Interviewer: The target is a bacterial four helix bundle protein, with this sequence: MATWTRFEELDAWKKARELNKRVYRLTRQPPMSKDYGLCDQMRRSSLSVMCNIAEGFERGSRNEFIQFLGYAKGSAGEVRAQLVAAIDAPYIDEATFEEMTALAVQVGQVIAGLIRYLQRSGIRGPRHQTFADAE

The starting design is an 82-residue minibinder: EDLLEGLSFKQLVFVVDFAPSPKEDPEKVKKKLRRAEELGITLEQIEEVAKQHLDDPEGKKRYERYKEVAKEFLEEQKEEEQ

Backbone model:
Amino acid sequence: MATWTRFEELDAWKKARELNKRVYRLTRQPPMSKDYGLCDQMRRSSLSVMCNIAEGFERGSRNEFIQFLGYAKGSAGEVRAQLVAAIDAPYIDEATFEEMTALAVQVGQVIAGLIRYLQRSGIRGPRHQTFADAE
Amino acid sequence: EDLLEGLSFKQLVFVVDFAPSPKEDPEKVKKKLRRAEELGITLEQIEEVAKQHLDDPEGKKRYERYKEVAKEFLEEQKEEEQ
């Protein structure tokens, strides 16, 4: 049995995966499936949420993880914007828009919560330097 | 005493991500506590992280929930060892 945590065990990553599954399901449905540009952008954004969480985790420092969690949160925001484009087209109904938007918001909130706890918790010392110090 | 000094980055992230939800199913919380034990994370280290958030009303609720479930978890472990 592995003695190390894997990113797949993180609640934040699981929620991002849920969003990505829903985005892929949504983008296969007509009429939205025919807008190849929007579908491609939305899939890239939802994948980026998952990938940034995973990459930040694998880089192995608290400050790098916080930075990549910030990128992941931004990508969840992109999905929210793309859903507005989808309802305005229109490609999706209000019920779908509200449900998908709520999920994307929830993903961003889970990520923001994790960032907050990482900023307030943890080991004091040199390995807690922020990326802001490298600007 | 710095109880968190011995934790790796990944162990710390697990503990912080685990910060218990007040509404989470106690059996799911116990499963996460058992996983923490397998990863070499002590209940004392988990409590230390939870205590860092007591000035937040949600953090206080999570800490109280943790204590309830951790007590049940420890009682169940004693029964399993017999």

Where do they meet?

Designer: The binder's first helix lies across target Leu10, Phe57, Phe65, Leu114 and Tyr117. Its second helix meets the target's N-terminal stretch, while its third helix and the following loop sit by target Arg116, Tyr117, Arg120 and Ser121. All structures and binding effects here are computed, and would take experiments to confirm.

Interviewer: What does p.Pro20Met do in the binder's first helix?

Designer: It is predicted to be helpful. Proline has no consistent contact with the target, whereas methionine rests against target Gly113 and Tyr117. Glycine leaves room on a helix surface, and a flexible, nonpolar side chain plausibly fills it. Removing proline may also suit the binder's helix. This becomes the working design.

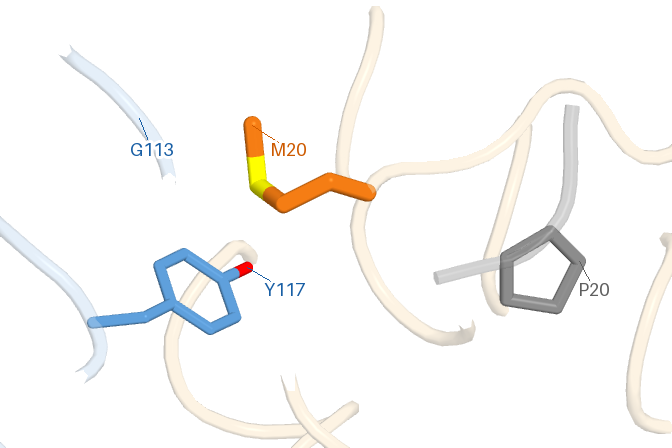
The p.Pro20Met site with the old binder laid onto the new pose, showing the old side chain in gray, the new in orange, and target Gly113 and Tyr117 in blue. Only one of the repeated predictions is pictured each time, with dashes for its possible hydrogen bonds; the description keeps to bonds found in a majority of the models.

Interviewer: And p.Val13Lys, in the same helix?

Designer: That is predicted to be very harmful. Valine nestles against target Leu10, Phe57 and Phe65, and with lysine the binder cannot be placed reliably. The likely problem is burying a long, charged side chain among hydrophobic ones. Valine stays.

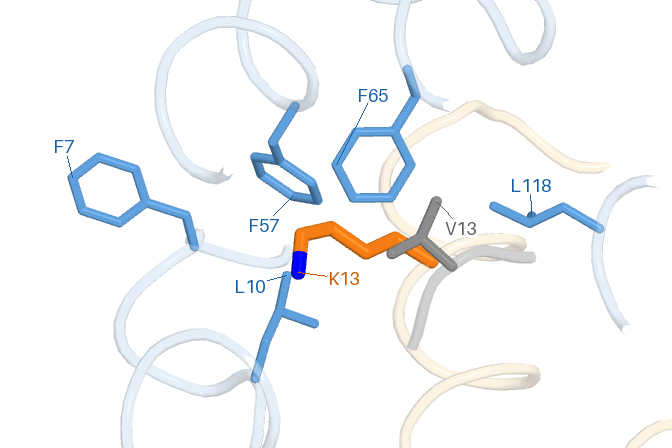
The p.Val13Lys variant laid onto the earlier pose, with target Leu10, Phe57 and Phe65.

Interviewer: How does p.Leu39Glu fare in the second helix?

Designer: The prediction is that it is harmful, so leucine remains. Leucine lies against target Thr3 and Trp4, while glutamate keeps only Trp4. Binder Arg35 also loses its hydrogen bond to that tryptophan's backbone. A carboxylate is probably a poorer cover for this patch.

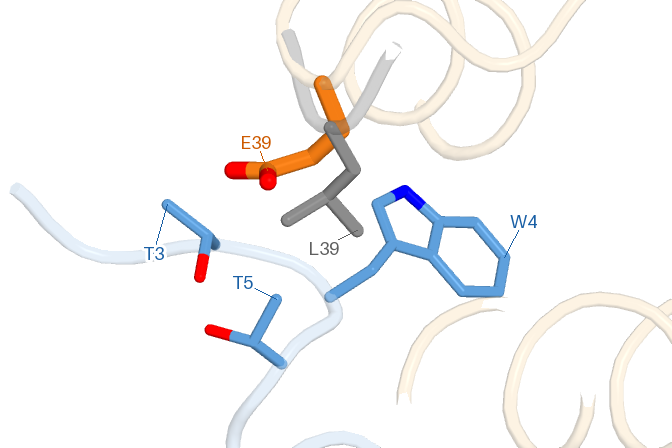
The p.Leu39Glu site beside target Thr3, Trp4 and Thr5.

Interviewer: What about p.Arg35Ile, one turn away?

Designer: It is predicted to be harmless, with no real gain, and is not kept. Arginine hydrogen-bonds to the backbone of target Ala2 and Trp4 and forms a salt bridge with Glu9. Isoleucine trades these for packing against Trp4, which may compensate.

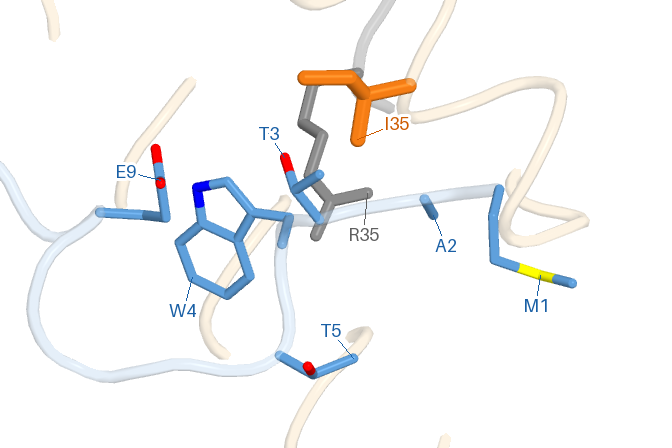
The p.Arg35Ile site with target Ala2, Trp4 and Glu9.

Interviewer: And p.Arg35Lys?

Designer: This one is predicted to be harmful. Lysine preserves the salt bridge to target Glu9 but loses the backbone hydrogen bonds. Since arginine and isoleucine both engage target Trp4 and lysine does not, that contact may matter more than charge. Arginine stays.

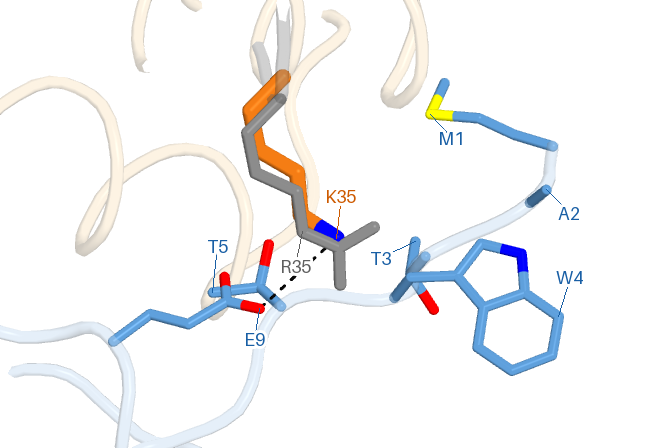
The p.Arg35Lys site with target Ala2, Trp4 and Glu9.

Interviewer: What happens with p.Lys32Asn, also in the second helix?

Designer: The predicted effect is neutral. Lysine hydrogen-bonds to the backbone of target Glu9 but sits near the like charge of target Lys14. Asparagine gives up both, and binder Lys28 picks up a salt bridge with target Asp11. These changes may cancel out. The working design keeps lysine.

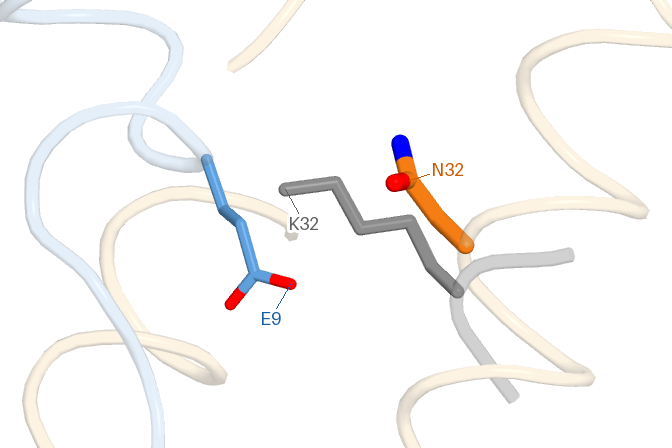
The p.Lys32Asn site near target Glu9.

Interviewer: Back in the first helix, what does p.Met20Phe do?

Designer: It comes out as harmless in the prediction, but no better, so methionine stays. Phenylalanine retains the contact with target Tyr117 and loses Gly113. That suggests either nonpolar side chain can serve by covering the tyrosine.

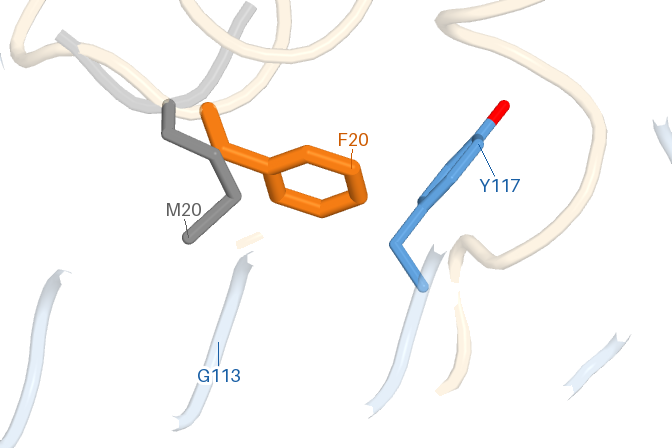
The p.Met20Phe site with target Gly113 and Tyr117.

Interviewer: How about p.Asp17Leu, in that helix too?

Designer: It is predicted to be severely harmful and is dropped. Aspartate lies against target Leu10 and Asp11 and hydrogen-bonds to the backbone of Asp11 and Ala12. With leucine, no dependable binding arrangement emerges. Its side chain cannot accept hydrogen bonds, so it may leave that backbone without a partner.

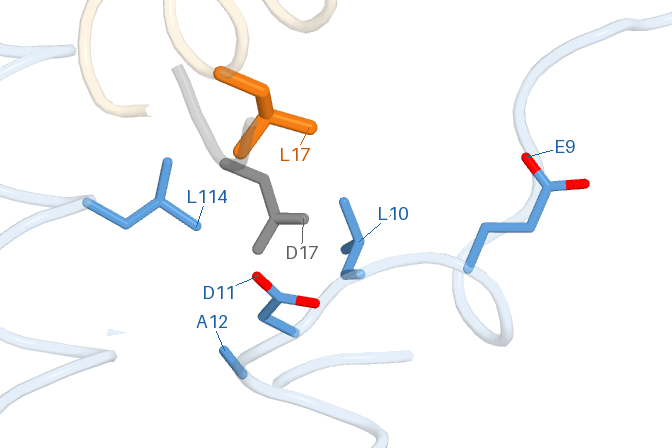
The p.Asp17Leu site with target Leu10, Asp11 and Ala12.

Interviewer: And p.Asp17Arg?

Designer: Also very harmful, by prediction, and also dropped. The binder's placement again becomes uncertain. A positive charge might seem attractive near target Asp11, but aspartate's hydrogen bonds go to the backbone. Arginine is a much longer hydrogen-bond donor, probably ill suited to replacing a compact acceptor.

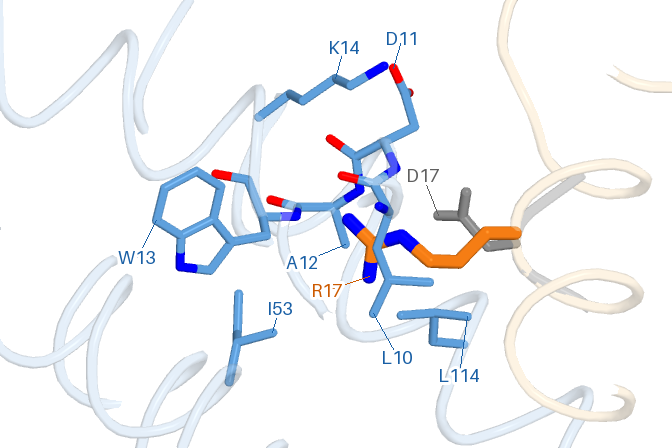
The p.Asp17Arg variant laid onto the earlier pose, with target Leu10, Asp11, Ala12 and Lys14.

Interviewer: What about p.Asp17Ile together with p.Ser21His, in the following loop?

Designer: The pair is predicted to be strongly harmful, and neither is kept. Binder Ser21 only grazes target Asp11, while binder Asp17 holds the target backbone; the variant gives no trustworthy pose to compare. Losing the acceptor would fit the other substitutions at position 17, although this trial cannot separate the two changes.

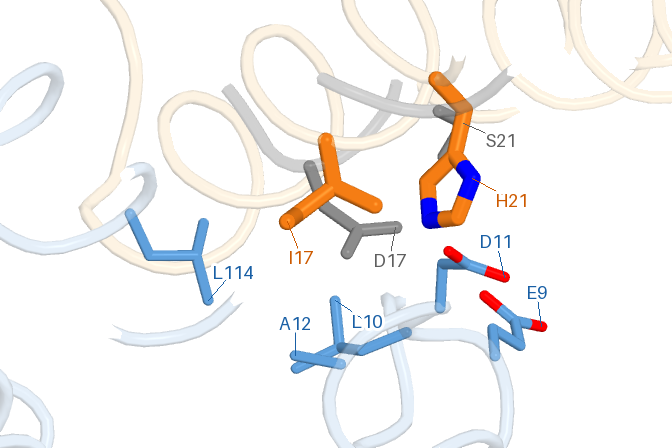
The p.Asp17Ile and p.Ser21His variant laid onto the earlier pose, with target Leu10, Asp11 and Ala12.

Interviewer: What does p.Asp2Trp do near the binder's N terminus?

Designer: It is predicted to make little difference and is not adopted. Aspartate has no lasting target contact, and tryptophan merely brushes target Ile123. A large ring presumably offers little without a surface to settle against.

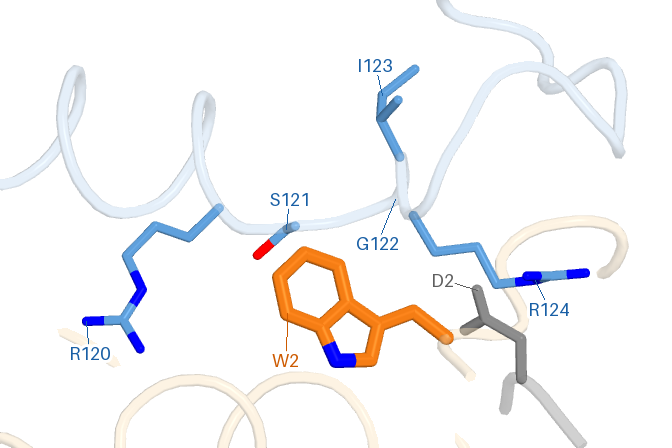
The p.Asp2Trp site with target Arg120 through Arg124.

Interviewer: And p.Asp2Ser combined with p.Asp17Asn?

Designer: Together they are predicted to be helpful, and both enter the working design. Binder position 2 still makes no steady contact. Asn17 keeps the packing against target Leu10 and the hydrogen bond to the Asp11 backbone, though not the one to Ala12. Elsewhere, binder Val16 gains target Leu118, while binder Lys10 loses its salt bridge to target Glu58. Asparagine may preserve a compact acceptor while removing a negative charge near target Asp11, but neither substitution is tested alone, so the credit belongs to the pair.

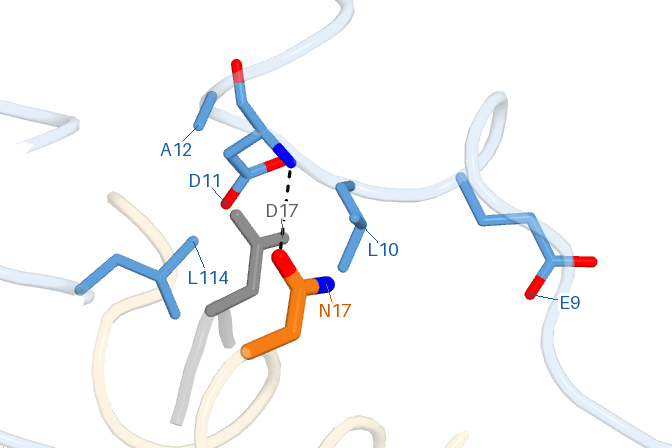
The p.Asp17Asn site with target Leu10, Asp11 and Ala12.

Interviewer: In the third helix, how does p.His53Lys fare?

Designer: The prediction is that it is very harmful. Histidine fits against target Arg116, Tyr117 and Arg120, whereas lysine touches only the tyrosine. A positive charge beside these arginines is probably unwelcome, and the flat ring is gone too. Histidine stays.

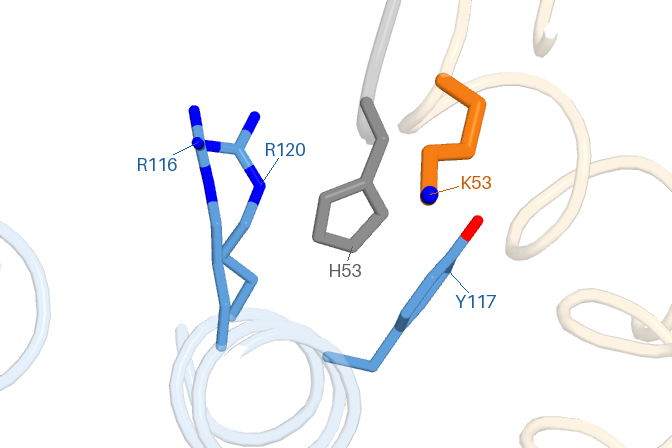
The p.His53Lys site with target Arg116, Tyr117 and Arg120.

Interviewer: And p.His53Asn?

Designer: It is predicted to be harmful and is set aside. Asparagine still touches target Arg116 and Tyr117, and it hydrogen-bonds to Arg120 instead of packing against it. The smaller amide seems unable to replace the ring's broad surface.

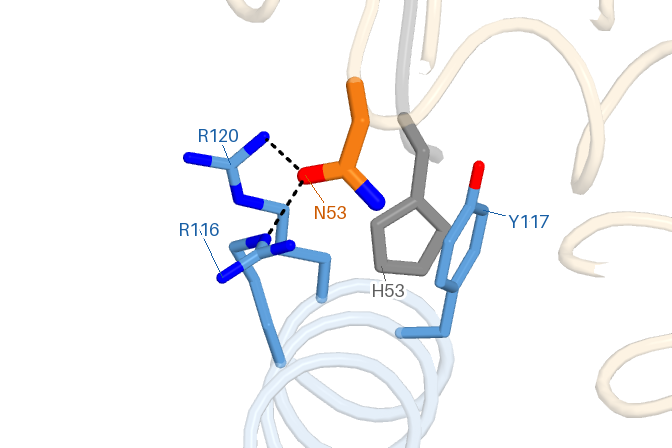
The p.His53Asn site with target Arg116, Tyr117 and Arg120.

Interviewer: What about p.His53Glu?

Designer: Harmful as well, according to the prediction. Glutamate packs against and hydrogen-bonds to target Tyr117, but loses histidine's contacts with Arg116 and Arg120, forming no salt bridge with either. Shape appears to count for more than complementary charge here, and histidine remains.

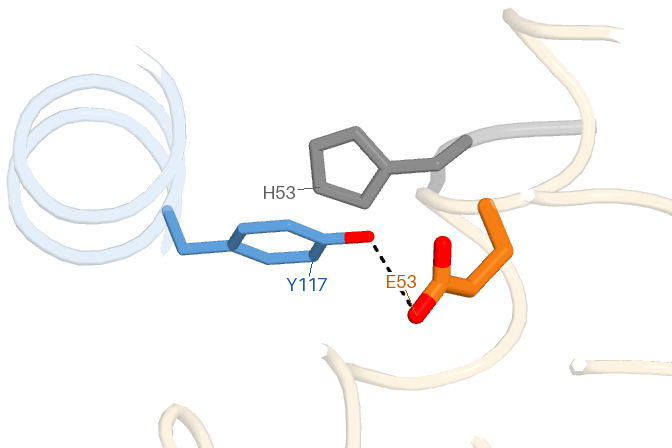
The p.His53Glu site beside target Tyr117, with the old binder laid onto the new pose.

Interviewer: What does p.Phe14Tyr do in the first helix?

Designer: This substitution is predicted to be helpful and joins the working design. At this stage phenylalanine only skims target Thr5. Tyrosine settles against target Thr5, Glu9, Leu10 and Phe57, and hydrogen-bonds to Glu9 and the backbone of Arg6. The added hydroxyl plausibly anchors the ring where it can pack well. Binder Lys10 also regains its salt bridge with target Glu58.

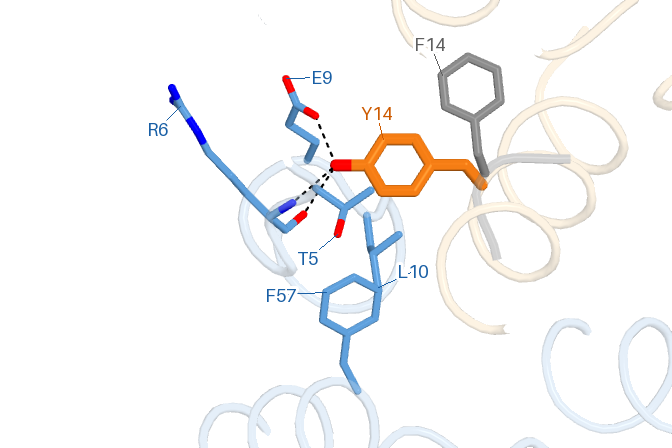
The p.Phe14Tyr site with target Thr5, Arg6, Glu9, Leu10 and Phe57.

Interviewer: And p.Asp56Glu, in the loop after the third helix?

Designer: It is predicted to be strongly harmful, so aspartate stays. In the working design aspartate has no stable target contact, while glutamate gains a salt bridge with target Arg116 and packing against Tyr117. Those gains do not explain the outcome. Binder His53 loses target Arg116 and binder Leu12 loses target Ser121, so the longer side chain may disturb the surrounding fit.

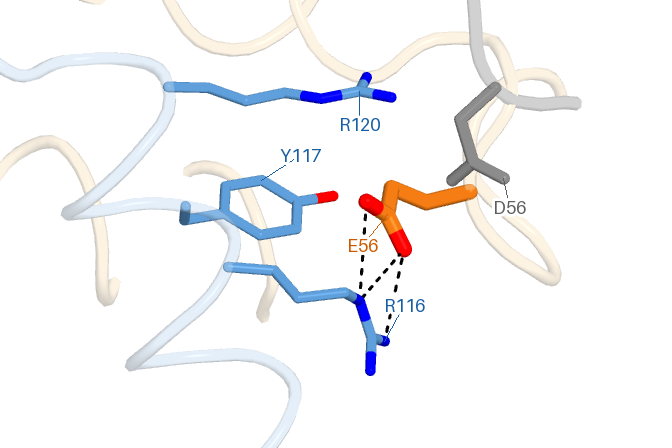
The p.Asp56Glu site with target Arg116, Tyr117 and Arg120.

Interviewer: How does p.His53Asn fare now that the binder carries Tyr14?

Designer: Here it is predicted to be very harmful, and it is again left out. Asparagine keeps only target Tyr117, losing Arg116 and Arg120. Far away, binder Tyr14 loses its hydrogen bond to the target Arg6 backbone, and binder Lys10 its salt bridge to target Glu58. The whole binder may shift, which would explain why the same substitution costs more in this setting.

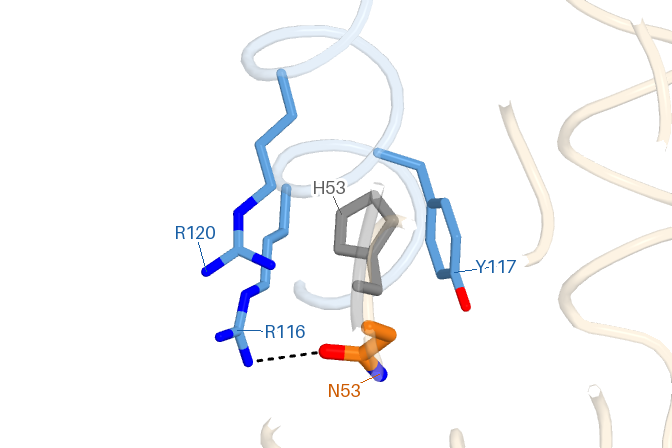
The p.His53Asn site alongside target Arg116, Tyr117 and Arg120.

Interviewer: Which design comes out best overall?

Designer: The one carrying p.Asp2Ser, p.Phe14Tyr, p.Asp17Asn and p.Pro20Met. It is predicted to be far better than the start, with a confidently modelled interface. Its sequence is: ESLLEGLSFKQLVYVVNFAMSPKEDPEKVKKKLRRAEELGITLEQIEEVAKQHLDDPEGKKRYERYKEVAKEFLEEQKEEEQ

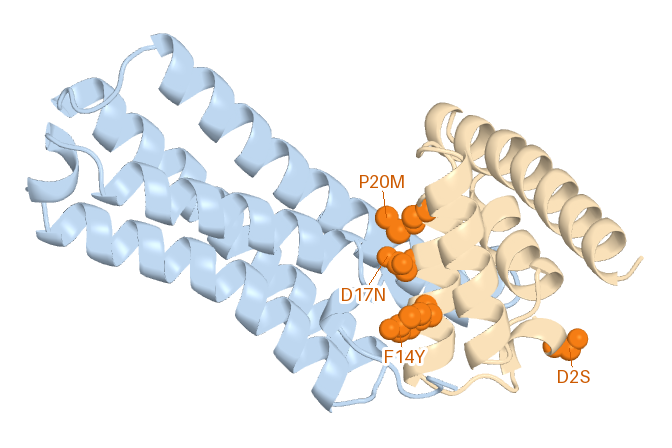
The whole final complex, with the target pale blue, the binder pale orange and the side chains that differ from the start as orange spheres.

Interviewer: What does this target want from a binder?

Designer: The predictions favor a first helix with a nonpolar face: Val13 against target Leu10, Phe57 and Phe65, and methionine or phenylalanine at position 20 over target Tyr117. Binder Phe9 and Val16 share that face, though neither is varied. Beside it they favor well-placed polar groups, with Tyr14 reaching target Glu9 and the Arg6 backbone, and a compact acceptor such as Asn17 meeting the target Asp11 backbone.

On the flanks, they favor binder Leu39 by the target's N terminus, arginine or isoleucine at position 35 to engage target Trp4, and the His53 ring against target Arg116, Tyr117 and Arg120. They argue against lysine at binder position 13 or 35, glutamate at 39, nonpolar or long cationic side chains at 17, and lysine, asparagine or glutamate at 53. They also disfavor lengthening Asp56 to glutamate, even though it adds a salt bridge.